Antibody variants against an Asp23/Gls24 family stress protein

The surface covered by this antibody was made of helices and adjoining loops, with hydrophobic side chains lying among acidic and basic ones. It belonged to an Asp23/Gls24 family envelope stress response protein from Mogibacterium, and the binder was an Fv, a pair of heavy and light variable domains. Nothing here was measured: all structures and effects on binding were predicted by computation.

Target sequence: MQVLNKSHYGAINITKQVMNKLVLDELLKYEDIVFPCSQTGKPLKKGFFSGINELLSSIEIHEAANGTYIVFYIIVKFGESINEISNAIFDSIERDFEMFSLVKPVEIKACIKGVQAEHLTRRDVEVIRTNE

Starting antibody: VH: QVQLVQSGAEVKKPGASVKVSCKGSGYTLTSNFLHWVRQAPGQRLEWIGEIIPAIRHAKYNQKFKGRVTLTVDISASTAYMELSSLRSEDTAVYYCARLGDFYNFDIWGQGTLVTVSS VL: DVVMTQSPLSLPVTPGEPASISCRSSQSLLRSLLLPNLNWYLQKPGQSPQLLIYGAFFRASGVPDRFSGSGSGTDFTLKISRVEAEDVGVYYCMQADERPPTFGQGTKVEIK

Folding the sequences together gives this model.
């Protein structure tokens, strides 16, 4: 993988696009069991009107002085282990960052806003990985 | 070294079942999704299904209509694909493949030839 | 299902010459600013497929610089700047932006 650097501002923008792509792709791999959602728990979906860009609102990337912080918002299918899924996603994101020569995130947080069974049940569960 | 090693070739009669194994080494089986793909003689590659080993969740190409079952034995680091009610058109090389970034298949098994003949 | 169409299906080449393989999808891959999940594989004679290009543009580990990928929307291209004898085999494109993942017919590259 190569990092394309044109200008200081151009390089920063390209890096953020790659980070968003890597995170979103990891969420979308779990199509049937992980559902990207808004910060308030509203399900987001890829469709005619939503497109892929609406799904990006489930992801926040914050670059602080000490490094990169990642937050994503999801609904999880009933009967699945929130902890196991979150850690699998964290492992994959860290691996992706390494492959793209990106600095390992200081923190990755999964915000589970709901559990989907026959009906959606609201939750406020956080799973956090910190690398300081 | 990351590897996927599959079970050997099989000859089956129509109506039988076959179970192909795929043993992973050099990585933790639960770290990645595993996919199954087949290639009939002279045909393009065809996706069969996927399994998430960590949670034993499988999804299948609807084309196979419940004839395929994907399972995993985590303690043996081995995934299995079982195809039932075999037909002559199921004659193909069957591959397991590890899912990588951007939905690529970065590691493939060596393939298992399944021959279905009367 | 998204249909992937490759051309040419057969590509005889002279070593040292460039080669180009086209892959077209029946619908646009990704309607956003994000990179498409469009991959290229080489299946050498008697071997399983091996990854060459992912994300339409990125070379897999160990793949020589003579391989490059380009394209967007429905049209994608794999280029080999100077074909070598070891490059013979069947090249496949695959899309995975829509389920199920689907492959092209393959392009057989062989030495004249």
């Amino acid at each position: 993988m190569q990092v394309l650097n044109k200008s200081h501002y151009g390089a920063i923008n390209i890096t953020k696009q790659v980070m968003n792509k890597l995170v979103l792709d990891e969420l979308l791999k779990y199509e049937d069991i992980v559902f990207p959602c808004s910060q308030t728990g509203k399900p987001l979906k890829k469709g005619f009107f939503s497109g892929i860009n609406e799904l990006l609102s489930s992801i926040e990337i914050h670059e602080a002085a000490n490094g990169t912080y990642i937050v994503f918002y999801i609904i999880v299918k009933f009967g699945e282990s929130i902890n196991e899924i979150s850690n699998a996603i964290f492992d994959s994101i860290e691996r992706d960052f390494e492959m793209f020569s990106l600095v390992k995130p200081v923190e990755i947080k999964a915000c589970i806003k709901g559990v989907q069974a026959e009906h959606l049940t609201r939750r406020d569960v956080e799973v956090i990985r910190t690398n300081e | 070294q990351v590897q996927l090693v599959q079970s050997g070739a099989e000859v089956k009669k129509p109506g039988a079942s076959v179970k192909v194994s795929c043993k992973g080494s050099g990585y933790t089986l639960t770290s990645n999704f595993l996919h199954w793909v087949r290639q009939a003689p002279g045909q393009r590659l065809e996706w069969i299904g996927e399994i998430i080993p960590a949670i034993r969740h499988a999804k299948y190409n609807q084309k196979f209509k419940g004839r395929v079952t994907l399972t995993v034995d985590i303690s043996a680091s081995t995934a299995y694909m079982e195809l039932s009610s075999l037909r002559s058109e199921d004659t193909a090389v069957y591959y397991c493949a590890r899912l990588g970034d951007f939905y690529n298949f970065d590691i493939w098994g060596q393939g298992t030839l399944v021959t279905v003949s009367s | 299902d998204v249909v992937m169409t490759q051309s040419p299906l057969s590509l005889p080449v002279t070593p040292g010459e460039p080669a180009s393989i086209s892959c077209r999808s029946s619908q646009s891959l990704l309607r956003s600013l994000l990179l498409p999940n469009l991959n290229w594989y080489l299946q050498k004679p008697g071997q399983s497929p091996q990854l060459l290009i992912y994300g339409a543009f990125f070379r897999a580990s160990g793949v020589p610089d003579r391989f490059s990928g380009s394209g967007s929307g429905t049209d994608f291209t794999l280029k080999i700047s100077r074909v070598e004898a070891e490059d013979v085999g069947v090249y496949y494109c695959m899309q995975a932006d829509e389920r199920p993942p689907t492959f092209g017919q393959g392009t057989k590259v062989e030495i004249k």

Antibody residues carry the prefix H: for the heavy chain or L: for the light chain, and target residues have no prefix. Numbering is sequential along each chain. Each trial compared one mutation with the reference, the best design up to that point, beginning with the starting antibody.

In trial 1, H:L99I in CDR-H3 was predicted to impair binding. The leucine had rested against K29, and with isoleucine the antibody could not be placed reliably on the target. The two residues are equal in size, so branching closer to the backbone may have spoiled the fit.

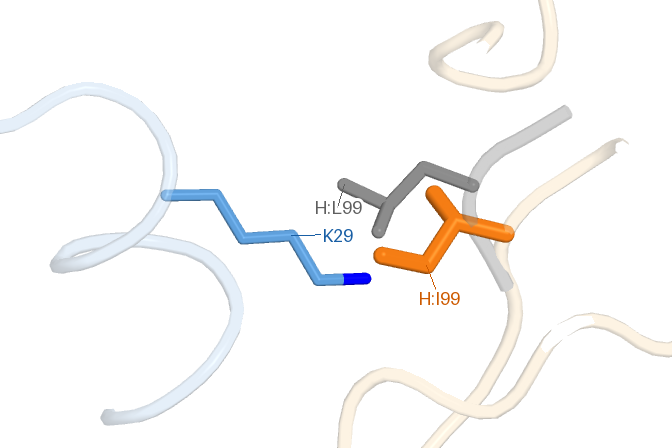
H:L99I beside K29, with the old side chain in gray, the new one in orange and target residues in blue. In every panel, a dashed line is a polar contact in that particular model; the text counts only contacts that most of the models share.

Trial 2 made H:I52L in CDR-H2, and the variant was expected to be a much weaker binder. Isoleucine had packed against Y30, whereas leucine gave no dependable model of the complex. Here too, shape appeared to matter beyond hydrophobicity, and the reference stayed unchanged.

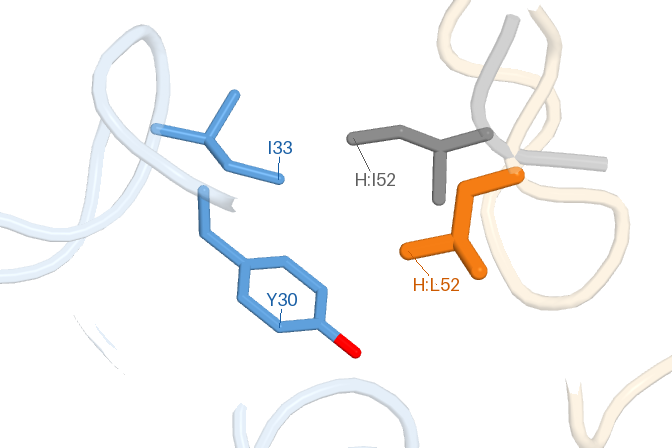
H:I52L with target residues Y30 and I33.

H:N32Y in CDR-H1, the mutation of trial 3, was predicted to improve binding. Asparagine had only grazed the helical residue R95, but tyrosine packed against it, plausibly because a ring offers a broad face to an arginine side chain. The antibody also shifted: H:S31 gained packing and a hydrogen bond with D91, and L:L33 met K21, while H:F102 left K21 and L:F58 left M1. The benefit may therefore have extended beyond the ring itself. This variant became the reference.

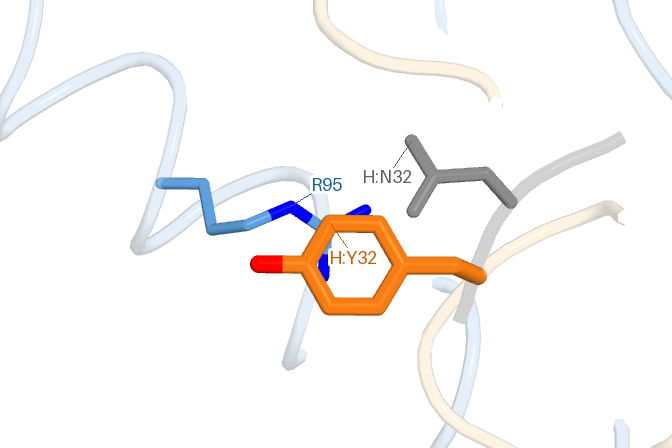
H:N32Y with target residue R95.

Trial 4 introduced H:I55N in CDR-H2, which was predicted to impair binding severely. The isoleucine had lain against I33 and I85, a hydrophobic patch formed by a loop and a helix. With asparagine, no convincing binding arrangement emerged. A polar amide was probably a poor partner for these aliphatic side chains.

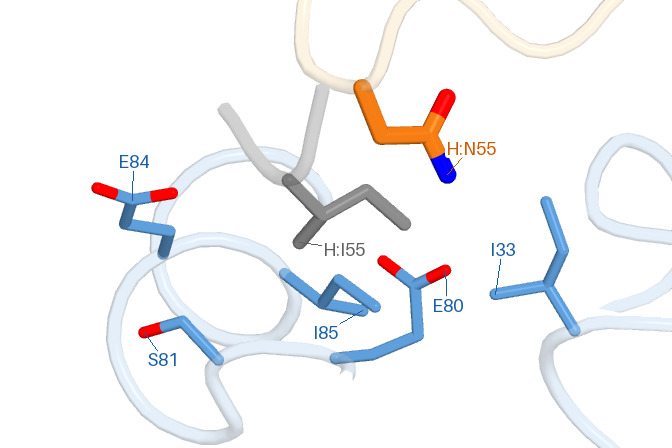
H:I55N with target residues I33, E80, S81, E84 and I85.

In trial 5, L:R31Y in CDR-L1 left predicted binding about the same. Arginine had made no consistent contact, and tyrosine merely brushed D25. A ring with so little to rest on apparently added nothing, and the mutation was not kept.

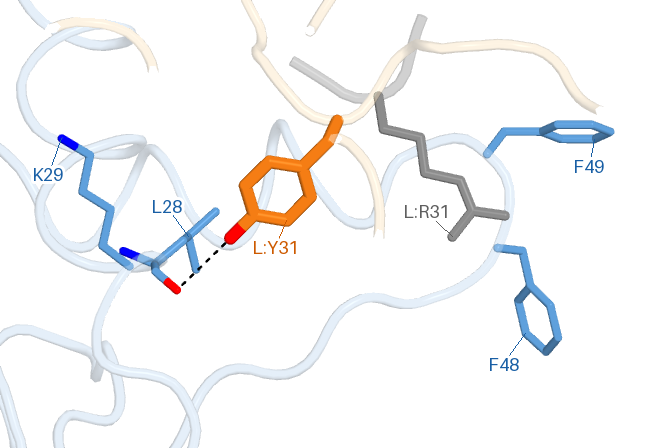
L:R31Y with target residues L28, K29, F48 and F49.

Trial 6 tested L:L34W in the same loop, with no appreciable change in expected binding. Leucine had packed against V18 and K21, while tryptophan retained only K21. The larger side chain was accommodated but found no new partner, and leucine stayed in the reference.

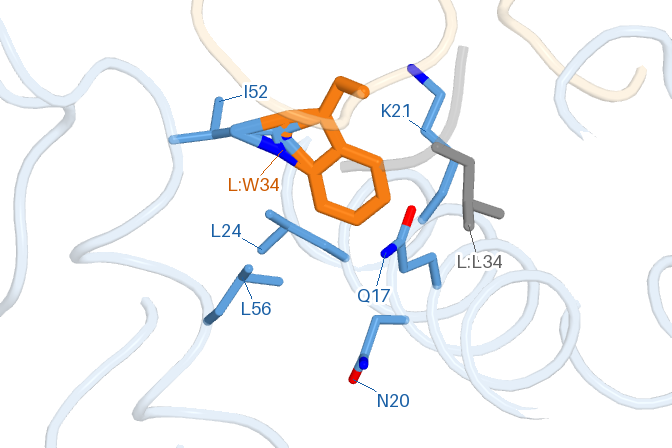
L:L34W near Q17, N20, K21 and L24, with the old binder laid onto the new pose.

The variant of trial 7, H:Y32D, was expected to be a far weaker binder. It gave up the ring that lay against R95, and its position on the target became uncertain. Aspartate might seem a natural partner for arginine, but a salt bridge needs suitable geometry, and the same helix carried the acidic D91 and D96. Lost packing and charge repulsion could both have contributed.

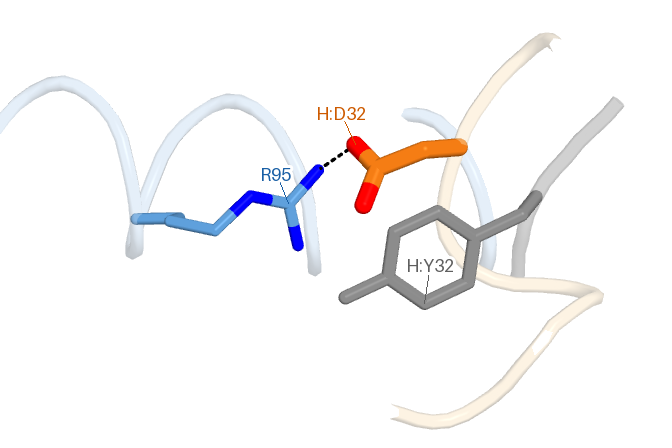
H:Y32D with target residue R95.

In trial 8, H:Y103S in CDR-H3 was predicted to improve binding. Tyrosine had no persistent partner on the target, and serine came only into marginal contact with K29, so the contacts did not explain the gain. Removing bulk may have helped the loop settle. The new reference carried H:Y103S together with H:N32Y.

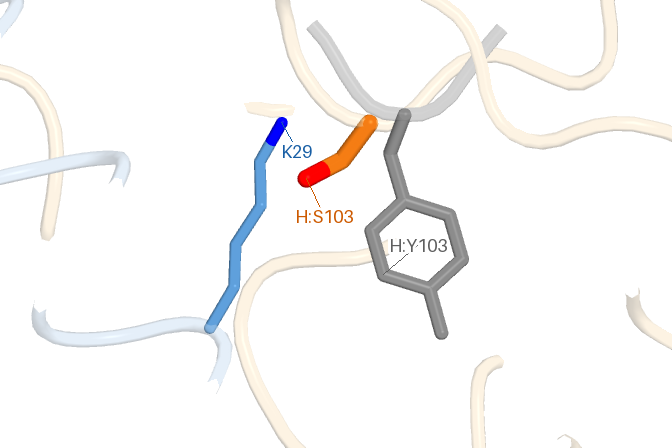
H:Y103S with target residue K29.

Trial 9 reversed a charge in CDR-L3 with L:R99D, and predicted binding was greatly impaired. Arginine had formed a salt bridge with E31 and a hydrogen bond to the backbone of K29. The variant yielded no trustworthy complex. Aspartate could not supply the same interactions and would presumably have been repelled by E31.

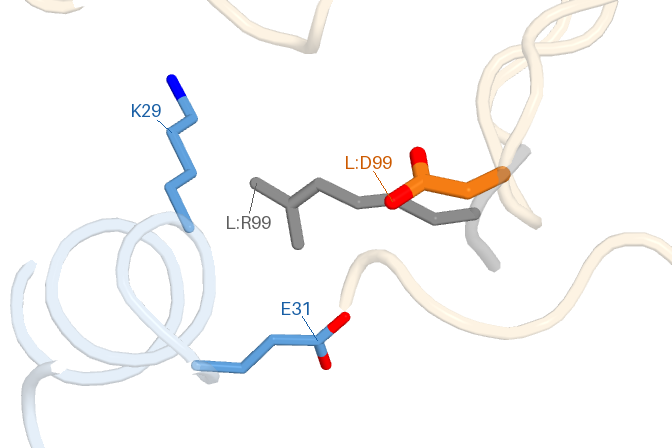
L:R99D with target residues K29 and E31.

Trial 10 repeated H:I55N on the updated reference, and again a much weaker binder was expected. Isoleucine had still covered I33 and I85, and its replacement again left the binding mode unresolved. The change in CDR-H3 had apparently not relaxed the need for a hydrophobic side chain here.

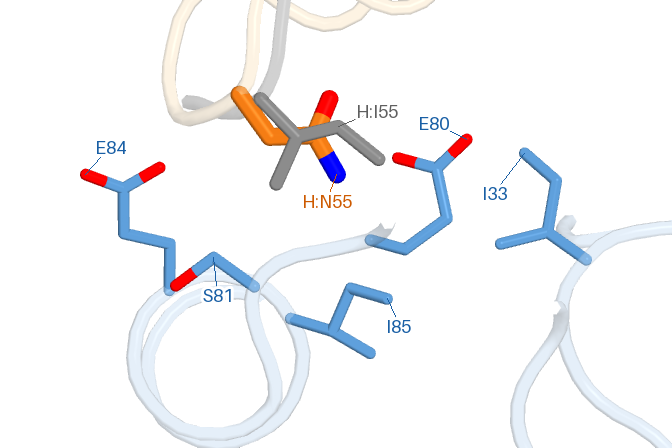
H:I55N near I33, E80, S81, E84 and I85, with the variant laid onto the earlier design's pose.

H:F33Y in CDR-H1, tested in trial 11, was predicted to impair binding sharply. Phenylalanine had sat against K29 and Y30, and the tyrosine variant could not be positioned with confidence. Since the only addition was a hydroxyl, the site may have lacked either room for it or a hydrogen-bonding partner.

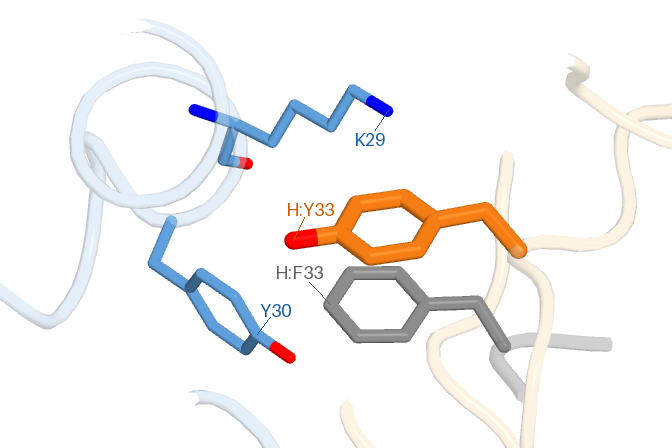
H:F33Y with target residues K29 and Y30.

Trial 12 made H:Y32E, giving a variant expected to bind far more weakly. The tyrosine packing on R95 was removed, and no reliable complex was obtained. Glutamate reaches farther than aspartate yet also fared badly, which suggested that short reach alone had not been the problem in trial 7. Tyrosine was retained.

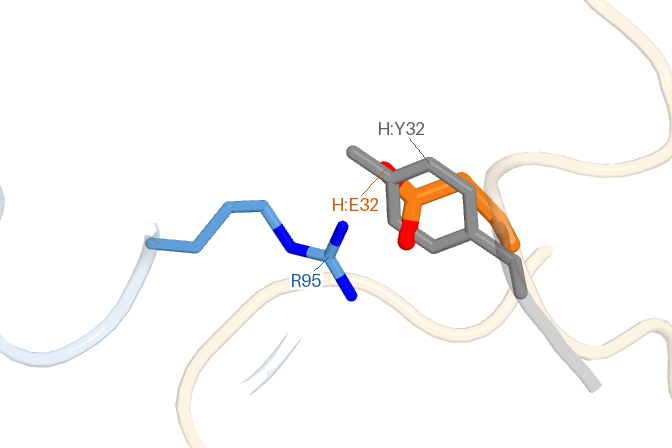
H:Y32E with target residue R95.

In trial 13, H:F102Q in CDR-H3 was predicted to impair binding. Phenylalanine had spanned the hydrophobic helical residues L22, M99 and F100, whereas glutamine kept M99 and F100 but lost L22. Elsewhere, H:D101 gained a backbone hydrogen bond to K29 but no longer packed against M99, and H:S31 lost its packing with D91. The new bond apparently did not make up for the reduced packing, and the reference stood.

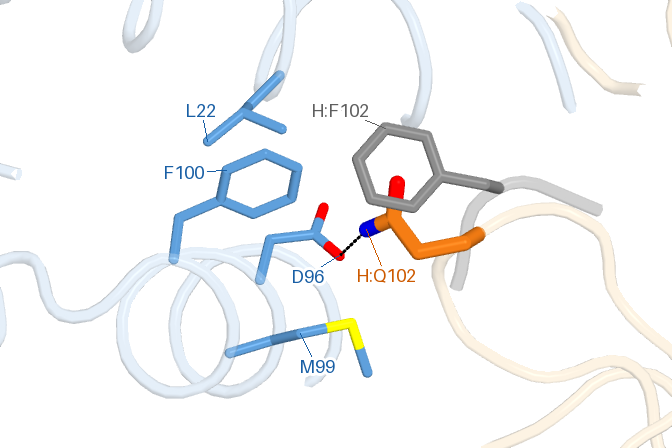
H:F102Q with target residues L22, D96, M99 and F100.

Trial 14 changed the neighbouring residue with H:D101S, and the variant was expected to be a much stronger binder. Aspartate had formed a salt bridge with R95, but it had also sat close to the like charges of E26 and D96. Serine hydrogen-bonded to D96 and preserved the packing with M99. Replacing repulsion with a hydrogen bond probably outweighed the loss of the salt bridge to R95 and of another between H:K59 and E31. This variant became the reference.

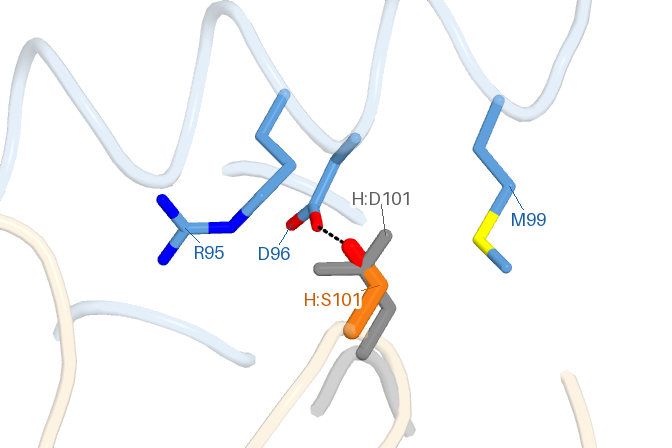
H:D101S with target residues R95, D96 and M99.

In trial 15, H:N104Q in CDR-H3 left predicted binding essentially unchanged. Asparagine had no stable contact with the target, and the longer glutamine only skimmed M99, seemingly too lightly to matter. The mutation was not carried forward.

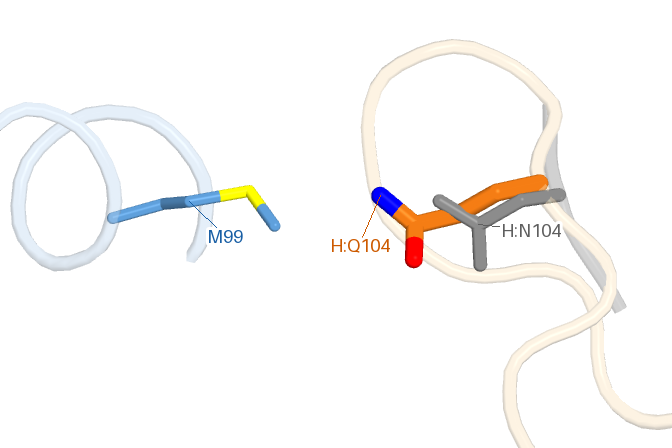
H:N104Q with target residue M99.

The best design overall was that of trial 14, combining H:N32Y, H:D101S and H:Y103S. Its interface was modelled with confidence, and it was expected to be a far stronger binder than the starting antibody.

Final antibody: VH: QVQLVQSGAEVKKPGASVKVSCKGSGYTLTSYFLHWVRQAPGQRLEWIGEIIPAIRHAKYNQKFKGRVTLTVDISASTAYMELSSLRSEDTAVYYCARLGSFSNFDIWGQGTLVTVSS VL: DVVMTQSPLSLPVTPGEPASISCRSSQSLLRSLLLPNLNWYLQKPGQSPQLLIYGAFFRASGVPDRFSGSGSGTDFTLKISRVEAEDVGVYYCMQADERPPTFGQGTKVEIK

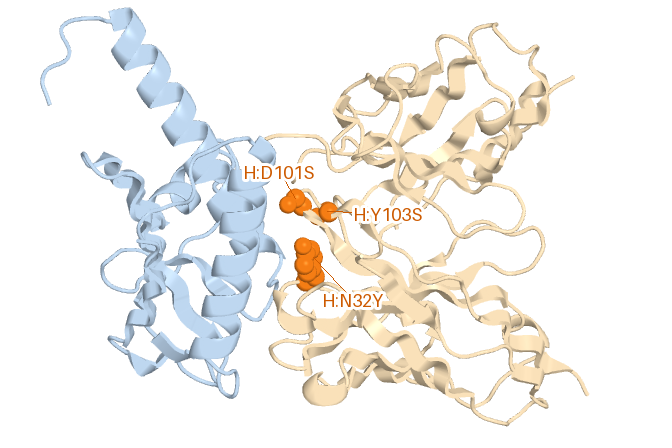
The whole final complex, with the target in pale blue, the antibody in pale orange and the side chains that differ from the start as orange spheres.

Against this target, the predictions favored closely fitted nonpolar and aromatic side chains: H:F33 against K29 and Y30, H:I52 against Y30, H:I55 over I33 and I85, H:F102 across L22, M99 and F100, and H:Y32 against R95. They favored the positive H-bond donor L:R99 beside E31 and the K29 backbone. In CDR-H3 they preferred leucine to isoleucine at H:99 and small, neutral serines at H:101, facing D96, and at H:103. The modelled interface also drew on H:S31 at D91, H:K59 at D32, and L:L33 and L:L34 around K21.

The changes to avoid were acidic residues at H:32, H:101 or L:99, polar amides on the hydrophobic patches, and even seemingly conservative swaps at H:F33, H:I52 and H:L99. Larger side chains at L:34 and H:104, or a ring at L:31, brought no predicted benefit. On this surface of mixed charges, the predictions favored side chains suited to all their neighbours over those that simply matched one opposite charge.